Designing an antibody against an Aeromonas lipocalin-like protein

The target was a lipocalin-like domain-containing protein from Aeromonas: MEGCMKFFIWLLSGSVVFSVHANQDWIGHYSFYESADPEHIQAWDYSLTVNKGGGDNLIYHLEVNGHMTATSLDGKVTTDGNQATFAFLRYTGVNLSRDLHSGDKLFVLERKGNVLLTHWKVLQPVLQSNENSCVYFRIKDGM

The starting antibody Fv, with its heavy chain (HC) and light chain (LC) each numbered sequentially: VH: QVQLQQSDAELVKPGASVKISCKASGYTFKGFRMHWVKQKPEQGLEWIGYIFAGIDETKYNEKFKGKATLTADKSSSTAYMQLNSLTSEDSAVYFCKMGQRGYWGQGTTLTVSS VL: DIVMTQSQKFMSTSLGNRVSVTCKASQNVDQMLAWFQQKPGQSPKTLIYSATNRNSGVPDRFTGSGSGTDFTLTINNVQSEDLAEYFCQQDYSSSLTFGGGTKLEIK

Predicted structure:
Amino acid sequence: MEGCMKFFIWLLSGSVVFSVHANQDWIGHYSFYESADPEHIQAWDYSLTVNKGGGDNLIYHLEVNGHMTATSLDGKVTTDGNQATFAFLRYTGVNLSRDLHSGDKLFVLERKGNVLLTHWKVLQPVLQSNENSCVYFRIKDGM
Amino acid sequence: QVQLQQSDAELVKPGASVKISCKASGYTFKGFRMHWVKQKPEQGLEWIGYIFAGIDETKYNEKFKGKATLTADKSSSTAYMQLNSLTSEDSAVYFCKMGQRGYWGQGTTLTVSS
Amino acid sequence: DIVMTQSQKFMSTSLGNRVSVTCKASQNVDQMLAWFQQKPGQSPKTLIYSATNRNSGVPDRFTGSGSGTDFTLTINNVQSEDLAEYFCQQDYSSSLTFGGGTKLEIK
């Protein structure tokens, strides 16, 4: 039985050490791509941007675009140790589906050694076969 | 095309239990909450609770704790609501509901009659 | 609990008129409010989401307005098919609550 952790190991070509001390270490661009078919006709691109908010606060913007999917939203990031929790604040435009509520935790990113784990919560990947916890989001500049 | 298909109307005796189904299609079932709503004739809509199969989370309106039990089967994309210890006050139309954009099941009429 | 109040239980109007259905929340819900139309024997149909956005296929004579605690559904140029009951719903909380409904009658 192969799990997503096998792909995770093969995709890392070097040692990347994430700092657990500063909120600004989370600032950046992250992406995740999934496809239901080898021709990428049913495919989805997740674009996550984490920015500095007021004071020590972190904010984010998430876009999910693809087959029958258009999602654009803003939220807040709360950090605790090696984890960052992404909470929903508002949609930024008209969305095809709306099932998010004030304060919903969408997903958690966790730094664990040299890897970045995603723990999906209220926001789930479009493909039902995806596990709730695995390597999904990757740092765009670190690829 | 999102579609929510509920089970047929039920006629049951007081004290019995019933299990109403809501089969979903056209979207990723585990990715959205499935809400249940009660409507009695000439009365408004009452929220019963939801099940979120993606993280195995349920939430209930306090009025329905002990009355309703929400479950789901991810492999068949089907949500279930069981109603226990039925009385005439449970006679109503029950809806499953997904998303803000108004995907409602067709409703299941429950009649509790001696 | 967030209580949604529709103070107008019944409204009567004539074809072509404008009517306004009101909804008040017991606390701030931002713009996280929907309006439903329900005709006798049917499931509710979503008219407005996010307080102001028309759902697909809804005529532009239906408009939603408001934010915070006070919301209005306006029906311009009322048509005979608008005979229905209208409900508001907040979705600020995942514990949904509904207004009591407003029945629109057409003389």
């Amino acid at each position: 039985m192969e799990g997503c952790m096998k792909f995770f190991i093969w995709l890392l070509s070097g040692s990347v050490v994430f700092s657990v001390h500063a909120n600004q270490d989370w600032i950046g661009h992250y992406s995740f791509y999934e496809s239901a078919d080898p021709e990428h006709i049913q495919a989805w691109d997740y674009s996550l941007t984490v920015n500095k908010g007021g004071g020590d606060n972190l904010i984010y913007h998430l876009e999910v675009n693809g087959h029958m999917t258009a999602t654009s939203l803003d939220g807040k990031v709360t950090t605790d140790g090696n984890q960052a929790t992404f909470a929903f604040l508002r949609y930024t435009g008209v969305n095809l589906s709306r099932d998010l509520h004030s304060g919903d935790k969408l997903f958690v990113l966790e730094r664990k050694g040299n890897v970045l784990l995603t723990h999906w919560k209220v926001l789930q990947p479009v493909l039902q076969s995806n596990e709730n916890s695995c390597v999904y989001f990757r740092i765009k500049d670190g690829m | 095309q999102v579609q929510l298909q509920q089970s047929d109307a039920e006629l049951v005796k007081p004290g019995a239990s019933v299990k109403i189904s809501c089969k979903a299609s056209g979207y990723t079932f585990k990715g959205f909450r499935m809400h249940w709503v009660k409507q009695k004739p000439e009365q408004g809509l009452e929220w019963i609770g939801y099940i979120f199969a993606g993280i195995d989370e349920t939430k209930y309106n306090e009025k329905f704790k002990g009355k309703a039990t929400l479950t789901a089967d991810k492999s068949s994309s089907t949500a279930y609501m069981q109603l226990n210890s039925l009385t005439s006050e449970d006679s109503a139309v029950y809806f499953c509901k997904m998303g803000q954009r108004g995907y409602w099941g067709q409703g299941t009429t429950l009649t509790v009659s001696s | 609990d967030i209580v949604m109040t529709q103070s107008q239980k019944f409204m009567s109007t004539s074809l072509g008129n404008r009517v306004s259905v009101t909804c008040k929340a017991s606390q701030n819900v931002d713009q996280m409010l929907a309006w439903f139309q329900q005709k006798p024997g049917q499931s509710p149909k979503t008219l407005i989401y996010s307080a102001t956005n028309r759902n697909s296929g809804v005529p532009d004579r239906f408009t939603g307005s408001g934010s915070g605690t006070d919301f209005t559904l306006t029906i311009n140029n009322v048509q005979s098919e608008d005979l229905a009951e209208y409900f508001c719903q907040q979705d600020y909380s995942s514990s949904l609550t509904f207004g009591g409904g407003t029945k629109l009658e057409i003389k």

All structures and binding changes here were computational predictions, not measurements.

Step 1. HC K30T, G31F and F52R went in together. K30 had packed against target Q128 and hydrogen-bonded to its backbone, G31 had grazed V122 and Q124, and F52 had rested on both. Binding was evaluated for the trio, which hurt it badly in the model. No reliable pose emerged, and the starting antibody remained the working design. A shorter side chain at 30, crowding at 31 or a charge beside V122 could each have been responsible.

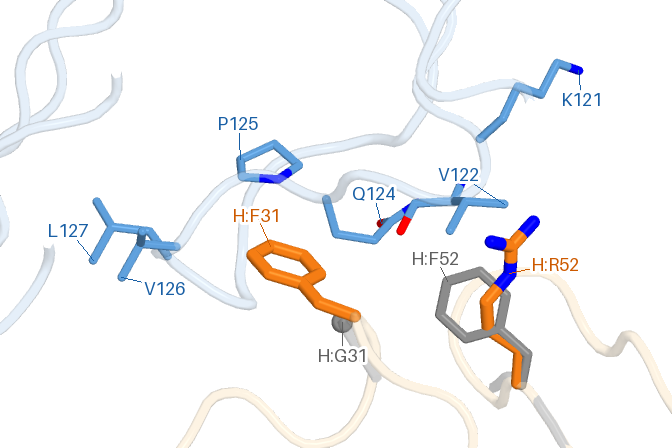
HC G31F and F52R laid onto the earlier pose near target V122, Q124 and V126, with old side chains gray, new ones orange and target residues blue. These views use one predicted model apiece and draw its polar contacts as dashes; some don't hold up in repeat predictions, and the text doesn't count them.

Step 2. HC F52V replaced the CDR-H2 ring lying on target V122 and Q124. Adding this swap was expected to make binding much weaker, and it was dropped. The model could not place the antibody with confidence. Valine is hydrophobic too, but it may have been too short to reach that patch.

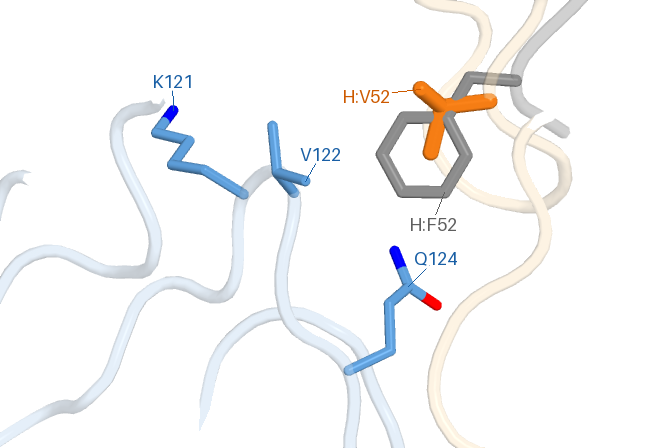
HC F52V beside target K121, V122 and Q124.

Step 3. Consider HC R33Q, in CDR-H1. The arginine had formed a salt bridge with target D104, packed on H101 and hydrogen-bonded with D99. The swap sharply worsened predicted binding and was discarded. No dependable pose remained, plausibly because a shorter, neutral glutamine could not pair with this acidic stretch as arginine had.

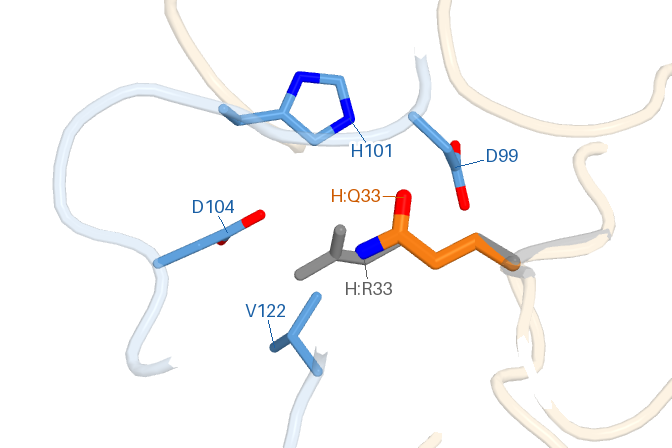
HC R33Q laid onto the earlier pose near target D99, H101 and D104.

Step 4. HC I55H changed a CDR-H2 residue that had leaned on target K121. When binding was modelled, the swap hurt it severely, so isoleucine stayed. The complex had no trustworthy arrangement. Lysine has a long hydrocarbon stem, which probably suited isoleucine better than a polar ring.

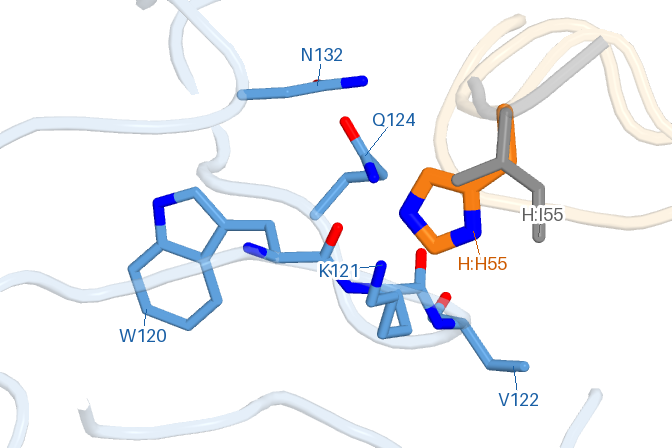
HC I55H laid onto the earlier pose near target K121, V122 and Q124.

Step 5. HC F32Y and R33K were combined with LC S50G. F32 had packed on target S97 and D99, R33 had engaged D99, H101 and D104, and S50 had hydrogen-bonded to R98. Adding these swaps was predicted to make binding far weaker, and none was kept. The pose became uncertain. Lysine preserved the charge but not arginine's hydrogen-bonding geometry, though the added hydroxyl at 32 or the missing one at LC 50 could also have mattered.

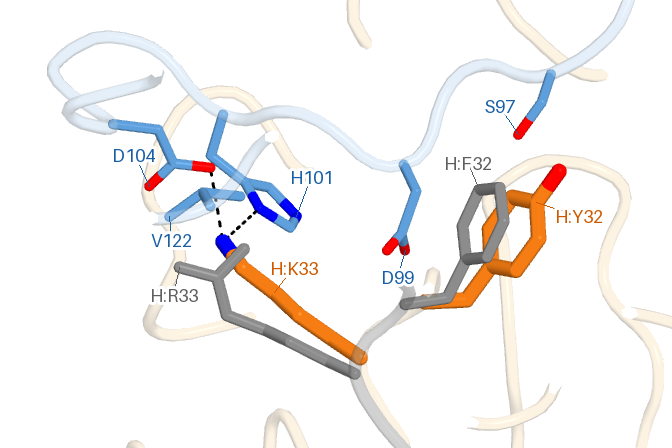
HC R33K and F32Y beside target S97, D99, H101 and D104.

Step 6. Consider HC Q100D, in CDR-H3, where glutamine had packed on target R98 and shared a backbone-to-backbone hydrogen bond with it. The swap improved predicted binding and entered the working design. The aspartate packed on S97 and R98, hydrogen-bonding to S97 and the R98 backbone. HC R33 also settled against D99, and LC Y49 against R98. A compact, negative hydrogen-bond acceptor likely suited this serine and arginine pair.

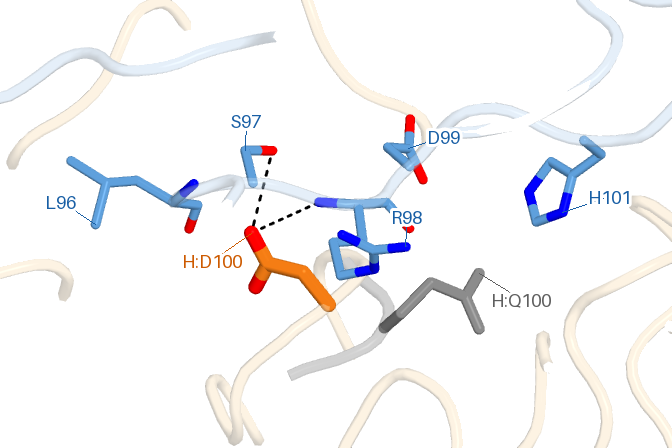
HC Q100D beside target S97, R98 and D99.

Step 7. HC F29R altered a CDR-H1 residue with no steady target contact. In the model, it made little difference to binding, and it was not adopted. The arginine only brushed target Q124 and Q128. HC H35 gained a hydrogen bond to H101, while HC F32 lost its packing on D99 and HC R33 its hydrogen bonds there. The gains and losses may have roughly cancelled.

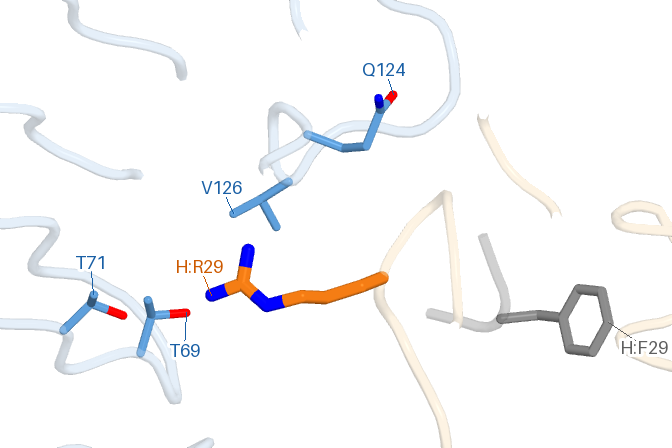
HC F29R near target Q124 and V126, with the old binder laid onto the new pose.

Step 8. HC H35K came with LC M32V and Y49W. H35 had skimmed target D99, M32 had packed on target F88 and Y91, and the framework residue Y49 had lain against R98. Adding all three was expected to weaken binding greatly, and they were set aside. With no convincing pose and several changes at once, the loss could not be pinned on any one swap.

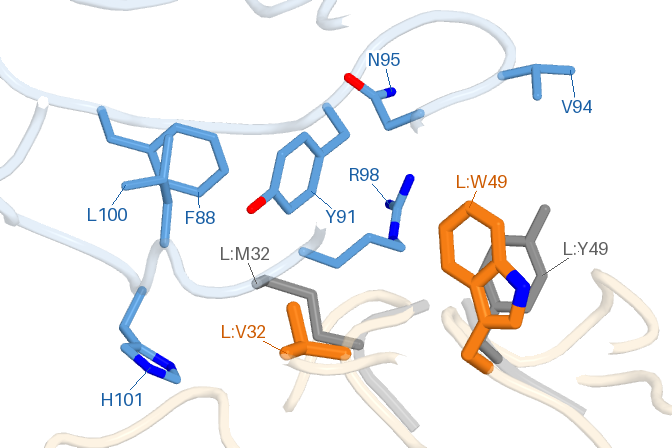
LC Y49W and M32V laid onto the earlier pose near target F88, Y91 and R98.

Step 9. Consider LC M32I alone, at the CDR-L1 methionine touching target F88 and Y91. Predicted binding fell steeply, so methionine remained. Again the model found no firm placement. Isoleucine, like the valine before it, branches close to the backbone and may have fitted these rings less well than a flexible, unbranched chain.

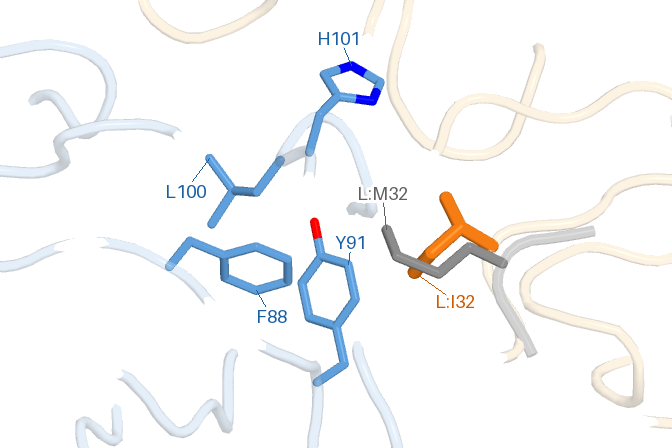
LC M32I laid onto the earlier pose near target F88 and Y91.

Step 10. LC S94P changed a CDR-L3 serine that had packed on target H101. Binding was evaluated for the swap, which was predicted to hurt it, and serine was retained. Proline still touched H101, but LC Y92 lost its backbone hydrogen bond with S102, HC R33 its packing on H101, and LC M32 its contact with F88. The rigid ring probably reshaped the loop and disturbed its neighbours.

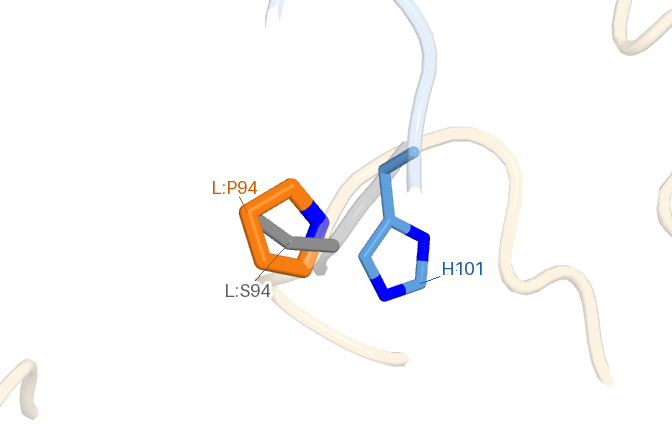
LC S94P beside target H101.

Step 11. LC S94T revisited the same serine against target H101. Adding threonine was predicted to make binding much weaker, and it was rejected. There was no reliable pose to show why one methyl group mattered so much. Together with proline, it suggested that this spot had little room for anything larger than serine.

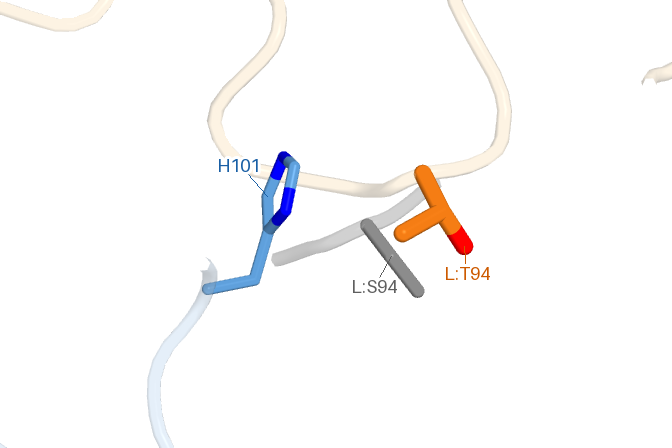
LC S94T beside target H101.

Step 12. Consider LC Y92T, also in CDR-L3. The tyrosine had packed on target S102, and their backbones had shared a hydrogen bond. The swap worsened computed binding and was left out. Threonine lost both contacts and only grazed H101. LC D91 gained a hydrogen bond to H101, but HC R33 lost packing on D99 and H101, and LC M32 on F88. The large ring may have helped seat the whole loop.

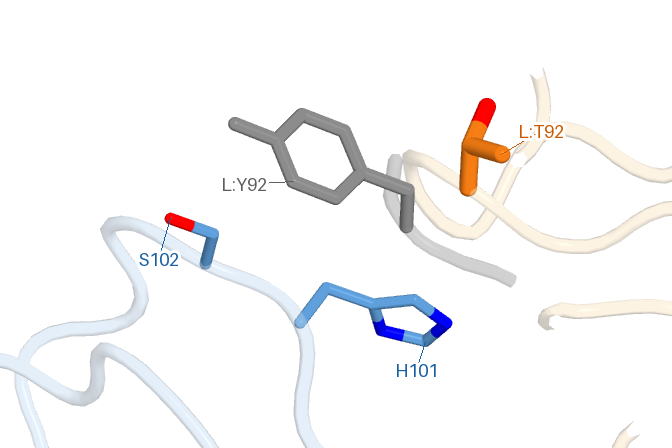
LC Y92T beside target H101 and S102.

Step 13. HC K30R replaced a CDR-H1 lysine that, in the working design, only packed on target Q128. Binding was modelled for the swap, which helped, and it was carried forward with HC Q100D. Arginine kept that packing and hydrogen-bonded to the backbones of P125, V126 and L127. Salt bridges also appeared from HC R33 to D99, HC K74 to E131 and HC D100 to R98, although LC M32 left F88. Arginine's broad tip likely reached several backbone carbonyls that lysine could not engage together.

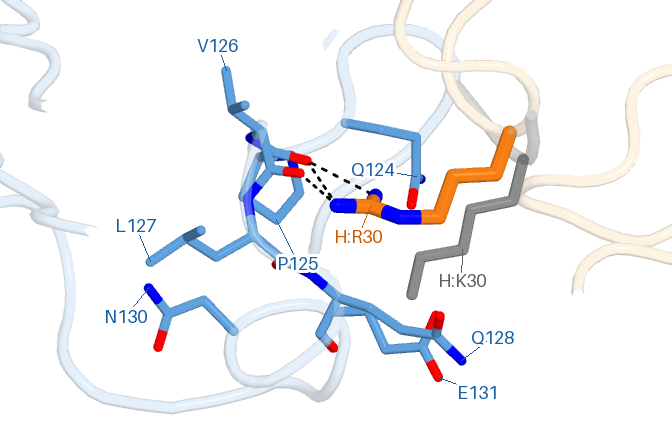
HC K30R beside target P125, V126, L127 and Q128.

Step 14. HC D100W was joined by LC S50Y and D91S. D100 had held target R98 through packing, hydrogen bonds and a salt bridge, S50 had hydrogen-bonded to R98 too, and D91's backbone had bonded to H101. Adding the set was expected to weaken binding drastically, so it was abandoned. No credible pose was found. Losing two negative charges and crowding R98 with two rings were both possible causes.

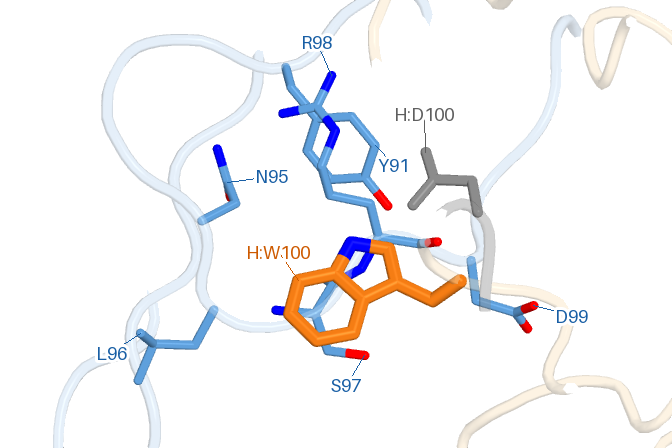
HC D100W laid onto the earlier pose near target S97, R98 and D99.

Step 15. Consider HC F32T, at the CDR-H1 ring resting on target S97 and D99. It lowered predicted binding, and phenylalanine stayed. Threonine reached only D99, and HC R30 lost its hydrogen bond to the L127 backbone. The smaller side chain probably could not span both residues.

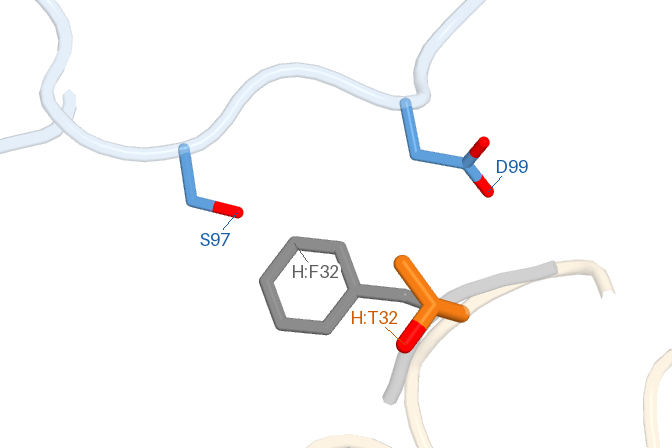
HC F32T beside target S97 and D99.

Step 16. HC T28I, G31L and F52L were made together. T28 had by then only grazed target V126, G31 had brushed V122 and Q124, and F52 had packed on that same pair. Binding was evaluated for the combination, which helped in the model and became the working design. I28 still hardly met V126, but L31 packed on Q124 and V126, and L52 on V122. HC I55 gained contact with Q124, while HC K74 lost its salt bridge to E131. Leucine may have filled a gap at 31 and offered more reach than valine at 52, but no swap could be credited alone.

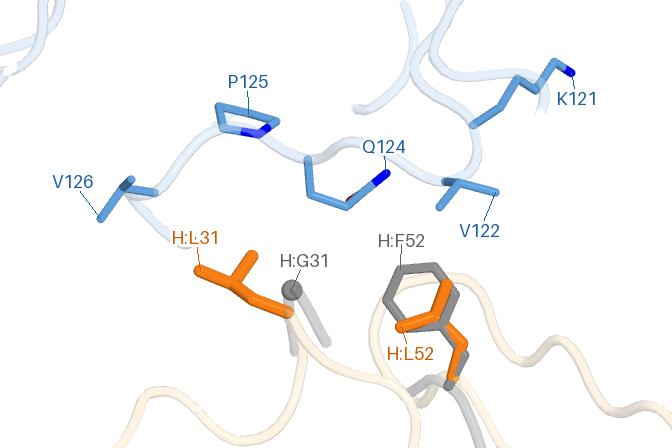
HC G31L and F52L beside target V122, Q124 and V126.

The best design overall carried HC T28I, K30R, G31L, F52L and Q100D with an unchanged LC. It was predicted to bind far better than the start, with moderate confidence in the modelled interface: VH: QVQLQQSDAELVKPGASVKISCKASGYIFRLFRMHWVKQKPEQGLEWIGYILAGIDETKYNEKFKGKATLTADKSSSTAYMQLNSLTSEDSAVYFCKMGDRGYWGQGTTLTVSS VL: DIVMTQSQKFMSTSLGNRVSVTCKASQNVDQMLAWFQQKPGQSPKTLIYSATNRNSGVPDRFTGSGSGTDFTLTINNVQSEDLAEYFCQQDYSSSLTFGGGTKLEIK

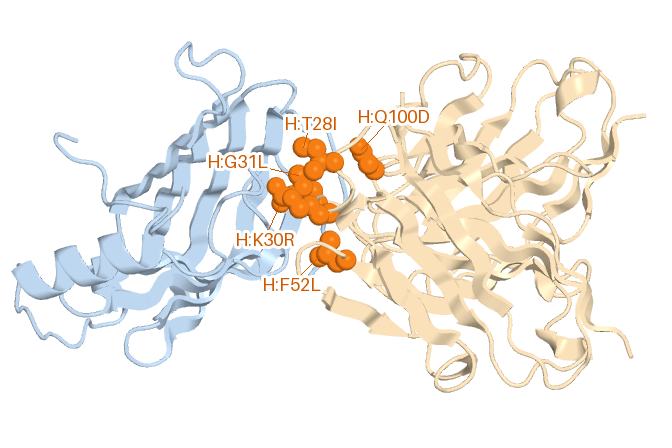
The final complex, with the target pale blue, the binder pale orange and side chains that differ from the start shown as orange spheres.

The predictions favored a binder that held two target loop segments. Along S97 to D104, they favored arginine at HC 33 for D99 and D104, phenylalanine at HC 32 across S97 and D99, tyrosine at LC 92 against S102, and a small serine at LC 94 beside H101. LC Y49 and S50 flanked R98. Aspartate was preferred at HC 100, though it was not among the final model's main contacts.

Along K121 to Q128, they favored arginine at HC 30 to bond with the target backbone, and hydrophobic side chains of adequate reach at HC 31, 52 and 55. Leucine, leucine and isoleucine served there, with the two leucines tested only as part of a group.

The predictions argued against neutralizing HC 33, shrinking HC 32 or LC 92, putting valine at HC 52 or histidine at HC 55, and enlarging LC 94. They also favored keeping methionine over a branched residue at LC 32, even though its contact with target F88 did not persist.